The target was a putative phage repressor from bacteria.

Target sequence: MNEKILSLLKSARTSKQFTQKFVAEKLGVKGNTIGNYENGITEPDIDTFVKLCNLYEINYSDVLETAYGHPQDENNISIHEKELIKKYRQLTAEQQGAIENSIDYYIKANMKDESTENGEDPFENKVG

Starting binder sequence: SMKDVIKALLEIILGAIKKMKEAGIKTEELDKLDENTKRIYEDVDDGELNDSLELVKVSAQKAIKIAKEHAQ

Here is the predicted structure of the unmutated complex.
């Protein structure tokens, strides 16, 4: 388990003024179980992790964000690209399709500059 | 011993909490602090010393916060 999560769980417990004994009693587990989690000796399953977060009154999604960051790391997307995506999302599905057709048209037009033969299979860009 | 030192620190904190209650502070925060600090004391007395100094620090910090909020 990520060391940042272990540190957060320990800090959350002590901030609530909970001993490891008290938490173990609340979860119905052996007295050393909480210490083993916090020292990285054993890992709680997801159900137990959520129970700990609920007991400590912390949001488990906030714990995960702190440990791993947001899934929306935008280092590879420019500011202009972000603005374009926001505009695109405001369109209807029909309007989005029309824009995608225009994009496909220009990509195809650019391919002609590479001496590509006409009559290529229209299914050439299928990906799984 | 470490147990005796920790218990002595907790007794000082519990004494401060008692004085705040006698001064008329009746908040849920103070009641929870009192309850939780007493539970820590009992667990330390039973031999649960893991993180006991950090728990003392947390209890002391919360007691100081409440005292500051009602000091004037």
């Amino acid at each position: 388990m990520n060391e940042k999560i272990l540190s957060l769980l320990k800090s959350a417990r002590t901030s609530k003024q909970f001993t490891q004994k008290f938490v173990a009693e609340k979860l119905g587990v052996k007295g050393n179980t909480i210490g083993n989690y916090e020292n990285g000796i054993t890992e709680p399953d997801i159900d137990t992790f959520v129970k700990l977060c609920n007991l400590y009154e912390i949001n488990y999604s906030d714990v995960l964000e702190t440990a791993y960051g947001h899934p929306q790391d935008e280092n590879n997307i420019s500011i202009h690209e972000k603005e374009l995506i926001k505009k695109y999302r405001q369109l209807t599905a029909e309007q989005q399709g029309a824009i995608e057709n225009s994009i496909d048209y220009y990509i195809k037009a650019n391919m002609k500059d590479e001496s590509t033969e006409n009559g290529e299979d229209p299914f050439e860009n299928k990906v799984g | 011993s470490m147990k005796d030192v920790i218990k002595a620190l907790l007794e000082i904190i519990l004494g401060a909490i008692k004085k705040m209650k006698e001064a008329g502070i009746k908040t849920e925060e103070l009641d929870k602090l009192d309850e939780n600090t007493k539970r820590i004391y009992e667990d330390v007395d039973d031999g649960e010393l893991n993180d006991s100094l950090e728990l003392v620090k947390v209890s002391a910090q919360k007691a100081i916060k409440i005292a500051k909020e009602h000091a004037q």

All structures and effects on binding described here were computed, and none was measured in an experiment.

## Design 1: V58H

V58H, in the binder's third helix, was predicted to be damaging. Val58 had rested against the target's Ser15, and histidine reached Thr14 as well, but binder Asn50 stopped packing on target Gln20. The larger, more polar ring may have fitted this spot less comfortably than compact valine. The starting sequence remained the working design.

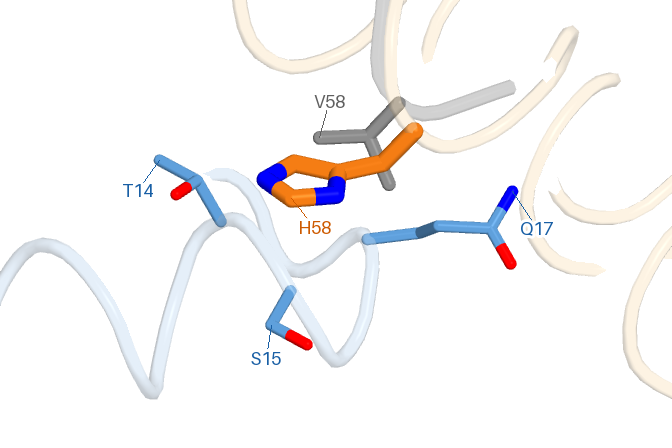
V58H beside target Thr14, Ser15 and Gln17, with the old side chain in gray, the new one in orange and target residues in blue. Throughout, dashed lines are the polar contacts of just the one model drawn; the text counts only contacts that most of the models share.

## Design 2: K62A

The prediction for K62A, a helical turn further along, was that it would be damaging. Lys62 had hydrogen-bonded to the backbone of target Ser15 and packed against target Gln17. Alanine kept no stable contact, and binder Thr37 also lost its hydrogen bond to Gln17. A methyl group was probably too short to cover that glutamine, and lysine was retained.

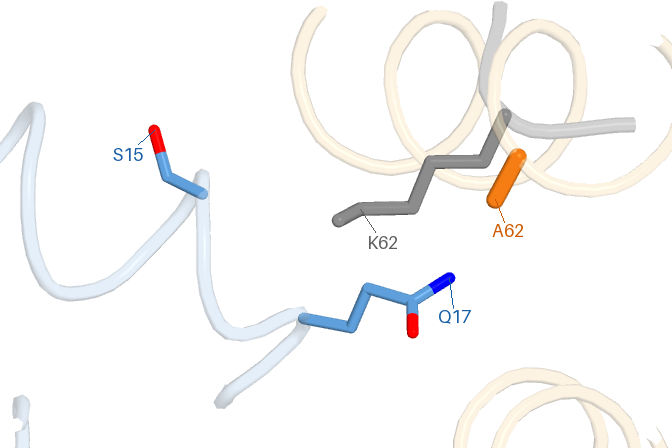
K62A with target Ser15 and Gln17.

## Design 3: N36S

In the second helix, N36S was predicted to be damaging. Serine still touched target Gln17, as asparagine had, and binder Lys62 gained a hydrogen bond to it. However, binder Thr37 lost its hydrogen bond to Gln17 and binder Ile40 its packing there. The shorter side chain may have unsettled the residues around the glutamine, so Asn36 stayed.

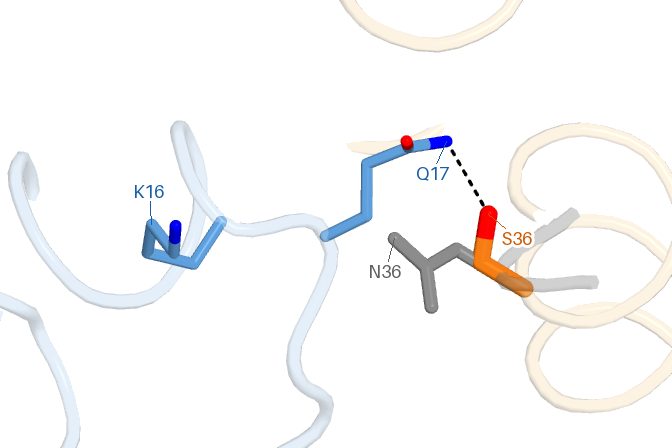
N36S with target Lys16 and Gln17.

## Design 4: S59N

S59N was expected to be severely damaging. Ser59, in the third helix, had hydrogen-bonded to target Gln17, whereas the asparagine variant could not be placed reliably on the target. Asparagine also forms hydrogen bonds, so the likely difficulty was fitting its bulkier amide where a small hydroxyl had been. It was dropped.

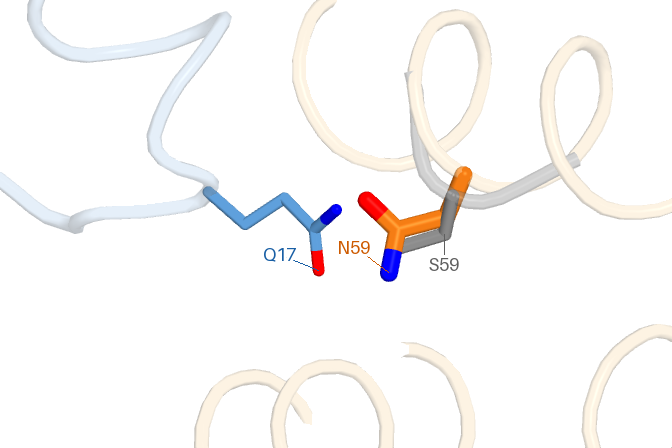
S59N with target Gln17.

## Design 5: D43T

The second-helix substitution D43T was predicted to be tolerated, with no clear gain. Asp43 had packed against target Thr19 and Lys21, hydrogen-bonding to the former and forming a salt bridge with the latter. Threonine only grazed them. In the binder, Ile40 also left target Gln17 and Asn50 left target Gln20, while Asn36 gained a hydrogen bond to the target's Lys16 backbone. That bond may have offset some losses, or the salt bridge may have contributed little. The working design kept Asp43.

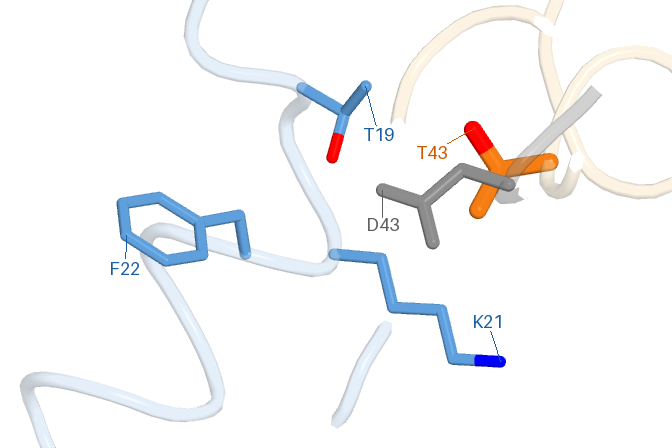
D43T with target Thr19, Lys21 and Phe22.

## Design 6: M20L

M20L, in the first helix, came out as neutral in the prediction. Neither methionine nor leucine made a lasting contact with the target. Exchanging similar hydrophobic side chains away from the interface probably changed little, and the substitution was not adopted.

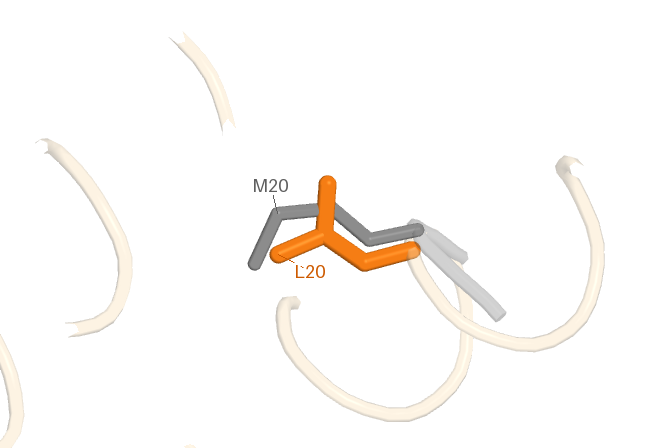
M20L, with no target residue near enough to be drawn.

## Design 7: E28K

Reversing a charge in the second helix with E28K was predicted to be tolerated, without benefit. Neither side chain engaged the target, so the charge was presumably too remote to matter. Glu28 stayed.

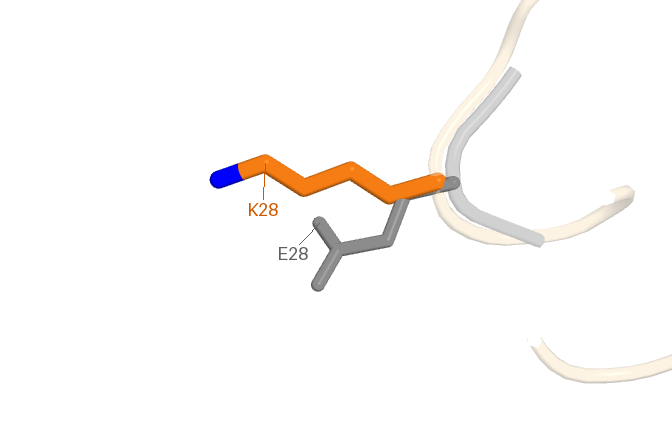
E28K, with no target residue in range.

## Design 8: L55H

L55H, in the third helix, was predicted to be tolerated but no better than leucine. Leu55 had packed against target Thr14, Gln17 and Thr19. Histidine kept Thr14 and Gln17 and added hydrogen bonds to target Arg13 and the backbone of target Phe18. Meanwhile, binder Thr37 and Ile40 lost their contacts with Gln17, and binder Asn50 its hydrogen bond to target Gln20. Gains and losses appeared to cancel, and leucine was kept.

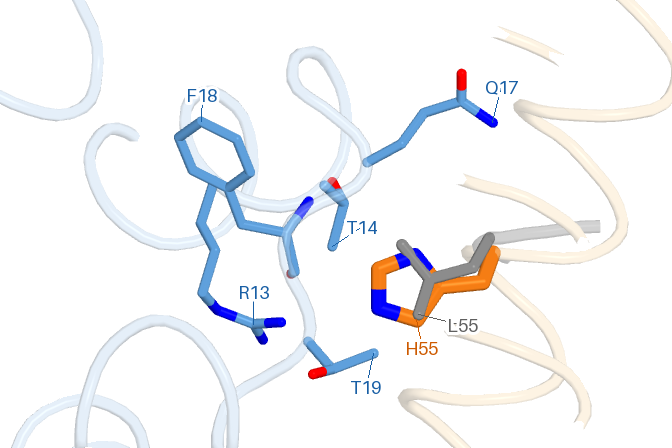
L55H among target Arg13, Thr14, Gln17, Phe18 and Thr19.

## Design 9: N36E

For N36E, the computed effect was strongly damaging. Asn36 had packed on target Gln17, but with glutamate no dependable binding pose emerged. Together with the serine result, this suggested that the site suited a neutral amide of asparagine's size, although the effects of glutamate's length and charge could not be separated. The working design was unchanged.

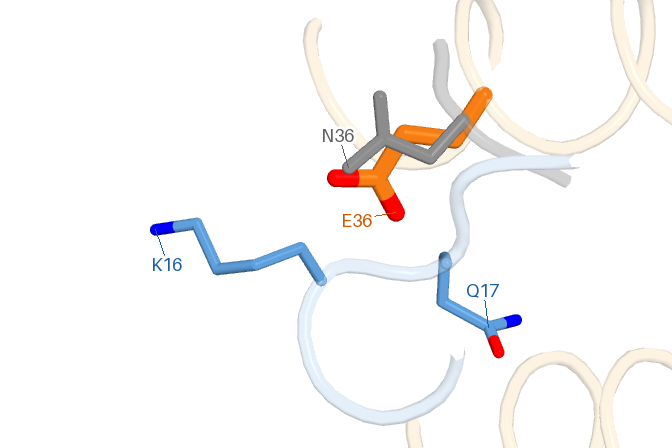
N36E with target Lys16 and Gln17.

## Design 10: G15E

G15E, in the binder's first helix, was predicted to be advantageous. Neither residue had a steady contact with the target, so the contacts did not explain the gain. Glycine is a poor helix former, and glutamate may have steadied the binder's fold. This became the working design.

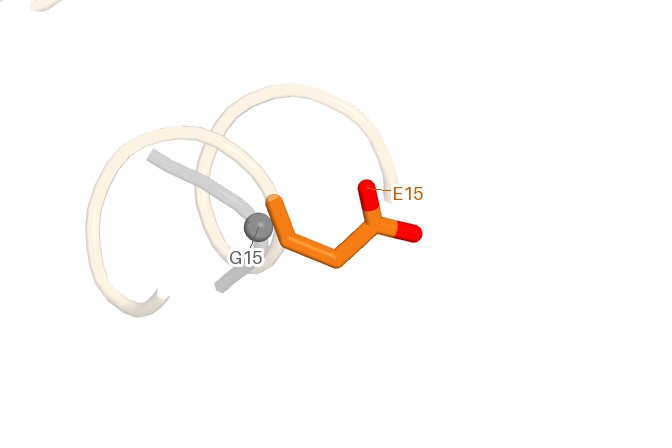
G15E, with no target residue close enough to show.

## Design 11: K62L

The prediction marked K62L as advantageous. Leucine gave up lysine's hydrogen bond to the target's Ser15 backbone but continued to pack against target Gln17. Set beside the alanine result, this suggested that covering Gln17 mattered more than the hydrogen bond or the positive charge. Leucine may have supplied that cover with a less flexible side chain. It joined Glu15 in the working design.

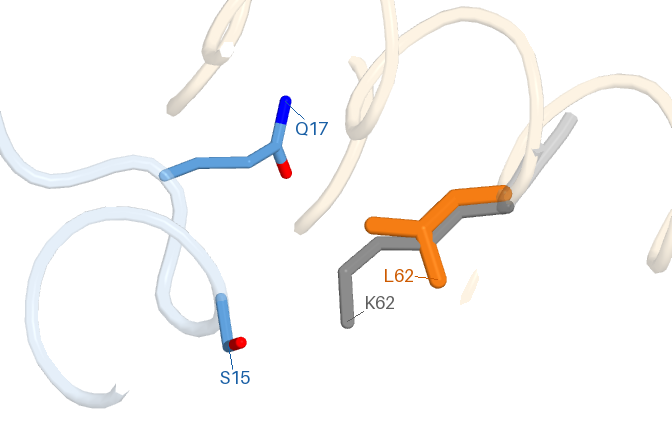
K62L with target Ser15 and Gln17.

## Design 12: L55R

L55R was predicted to be highly damaging. Leucine's packing against target Thr14, Gln17 and Thr19 gave way to a complex that could not be modelled with confidence. Arginine was probably too long for this site, and its charge might have been repelled by target Arg13. Leu55 remained.

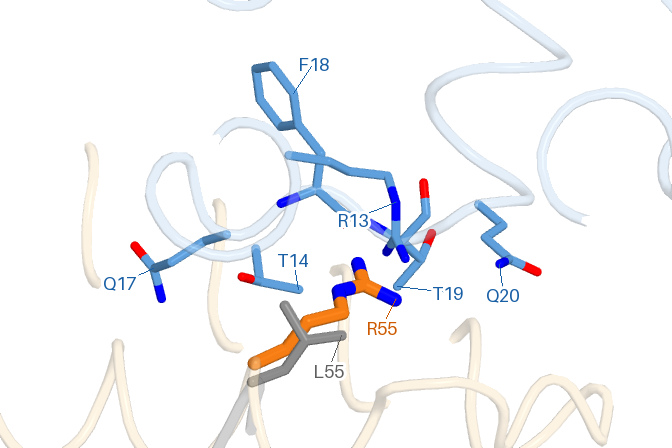
L55R, overlaid on the earlier design's pose, with target Arg13, Thr14 and Gln17 through Gln20.

## Design 13: L62F

With L62F, the predicted effect was neutral. Phenylalanine packed against target Gln17 just as leucine had. The position seemed to have room for a ring, but the added bulk found no new partner, and the working design kept leucine.

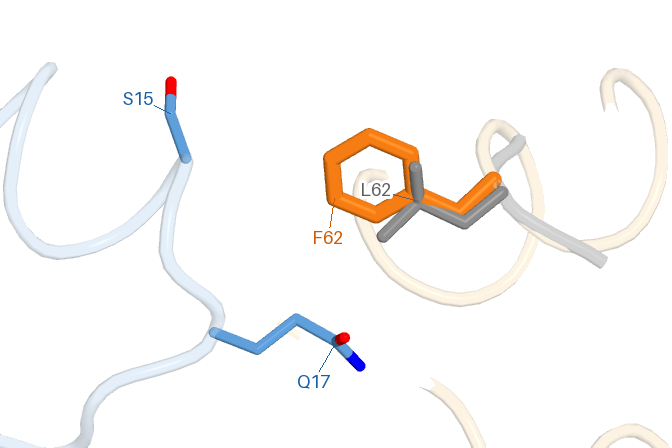
L62F with target Ser15 and Gln17.

## Design 14: L55Y

L55Y was computed to be severely damaging. Where leucine had nestled against target Thr14, Gln17 and Thr19, tyrosine left the binder without a reliable pose. Since histidine had been accommodated, the likelier problem was tyrosine's greater size rather than a ring as such. The substitution was discarded.

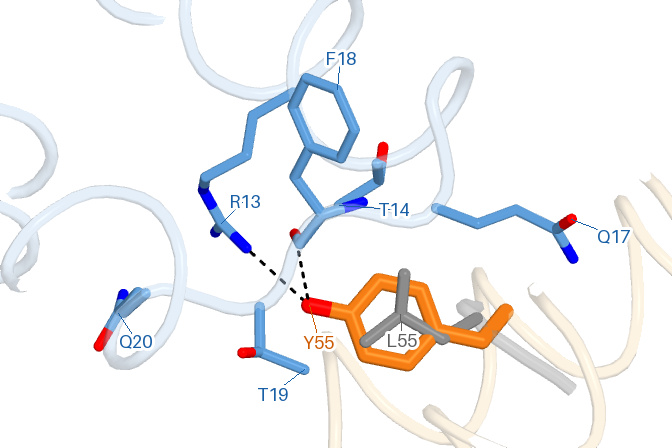
L55Y with target Arg13, Thr14 and Gln17 through Gln20.

## Design 15: L55E

A strongly damaging effect was predicted for L55E. No trustworthy pose replaced leucine's packing on target Thr14, Gln17 and Thr19, even though target Arg13 offered an opposite charge nearby. Partly burying a carboxylate may have cost too much. The variants at this position pointed to an uncharged side chain of moderate size, and leucine stayed.

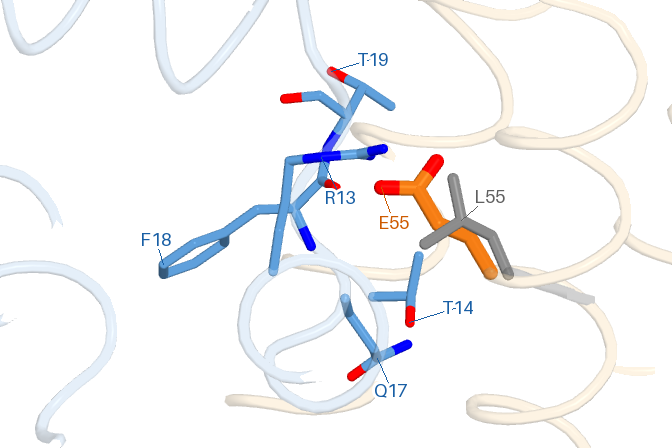
L55E, laid onto the earlier design's pose, with target Arg13, Thr14, Gln17, Phe18 and Thr19.

## Design 16: L49P

L49P, at the beginning of the third helix, was predicted to be advantageous. Neither residue held a contact with the target, but other binder contacts shifted. Ile40 gained packing on target Thr19, Glu48 ceased to touch target Thr19 and Lys21, and Asn50 lost its hydrogen bond to target Gln20. Proline restricts the backbone and often suits a helix's first turn, so it may have fixed the junction between helices in a useful shape. Pro49 was carried forward with Glu15 and Leu62.

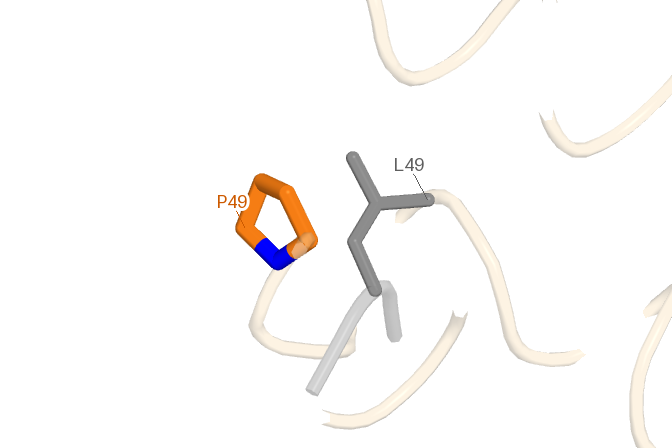
L49P, with no target residue near enough to appear.

## Design 17: D51E

D51E, early in the third helix, was predicted to be very damaging. Asp51 had formed a salt bridge with target Arg13 while lying near the like-charged target Glu38. Glutamate kept the bridge and touched target Gln20, and binder Glu54 gained a salt bridge to target Lys10. However, binder Thr37 and Ile40 lost their contacts with target Gln17, and binder Val58 left target Ser15. The extra methylene may have shifted the binder away from that patch. Aspartate was retained.

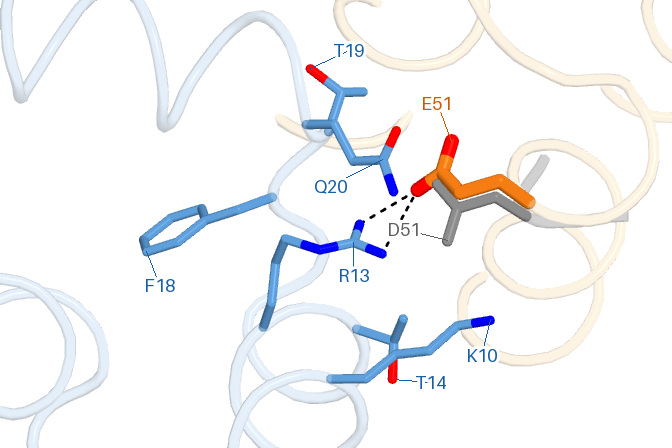
D51E with target Lys10, Arg13, Thr14, Phe18, Thr19 and Gln20.

## Design 18: I40H

In the second helix, I40H was expected to be heavily damaging. Ile40 had packed against both Gln17 and Thr19 of the target, while histidine kept only Thr19. New packing between binder Leu55 and target Phe18 did not compensate. A flat, polar ring probably covered Gln17 less well than a branched hydrophobic side chain, and Ile40 stayed.

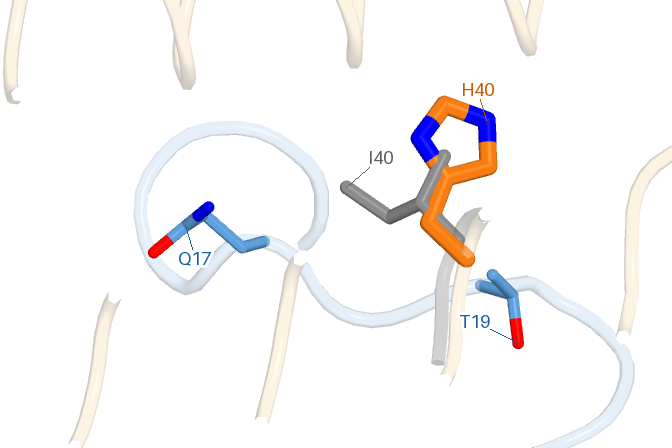
I40H with target Gln17 and Thr19.

## Design 19: D51A

D51A was predicted to be severely damaging. Alanine removed the carboxylate that had paired with target Arg13, and no convincing pose remained. Any relief from repulsion by target Glu38 was apparently outweighed. Taken with the glutamate result, this suggested that both aspartate's charge and its short reach mattered, and it was kept.

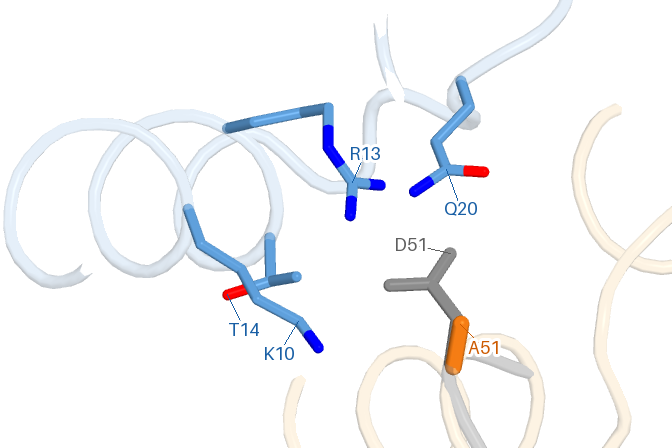
D51A, superimposed on the earlier design's pose, with target Lys10, Arg13, Thr14 and Gln20.

## The final design and the target's preferences

The best design overall was Design 16, carrying G15E, K62L and L49P. It was predicted to bind far better than the starting sequence, with a confidently modelled interface.

Final binder sequence: SMKDVIKALLEIILEAIKKMKEAGIKTEELDKLDENTKRIYEDVDDGEPNDSLELVKVSAQLAIKIAKEHAQ

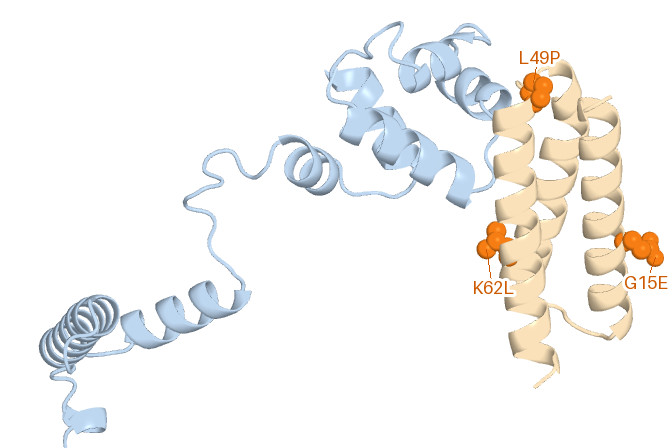
The final complex, with the target in pale blue, the binder in pale orange and the side chains changed from the start as orange spheres.

The predictions favored a binder whose second and third helices enclosed the target's loop residue Gln17. On the binder, that meant small hydrogen-bonding side chains at Thr37 and Ser59, a neutral amide at Asn36, and hydrophobic cover from Ile40, Leu55 and Leu62. Position 55 suited a medium-sized, uncharged residue, while position 62 accepted leucine or phenylalanine but fared poorly with alanine. Compact Val58 was preferred to histidine against target Thr14 and Ser15.

Among the charged contacts, the predictions favored specifically aspartate at binder position 51, opposite target Arg13. Binder Asp43 and Asp46 paired with target Lys21, although Asp43 could give way to threonine. Away from the contacts, Glu15 and Pro49 were favored, possibly for supporting the binder's fold.

The changes to avoid, according to the predictions, were charge or excess bulk at binder position 55, a larger side chain at 59, histidine at 40, serine or glutamate at 36, and lengthening or removing the acid at 51. New hydrogen bonds and salt bridges brought no predicted gain when they came at the expense of the contacts around target Gln17.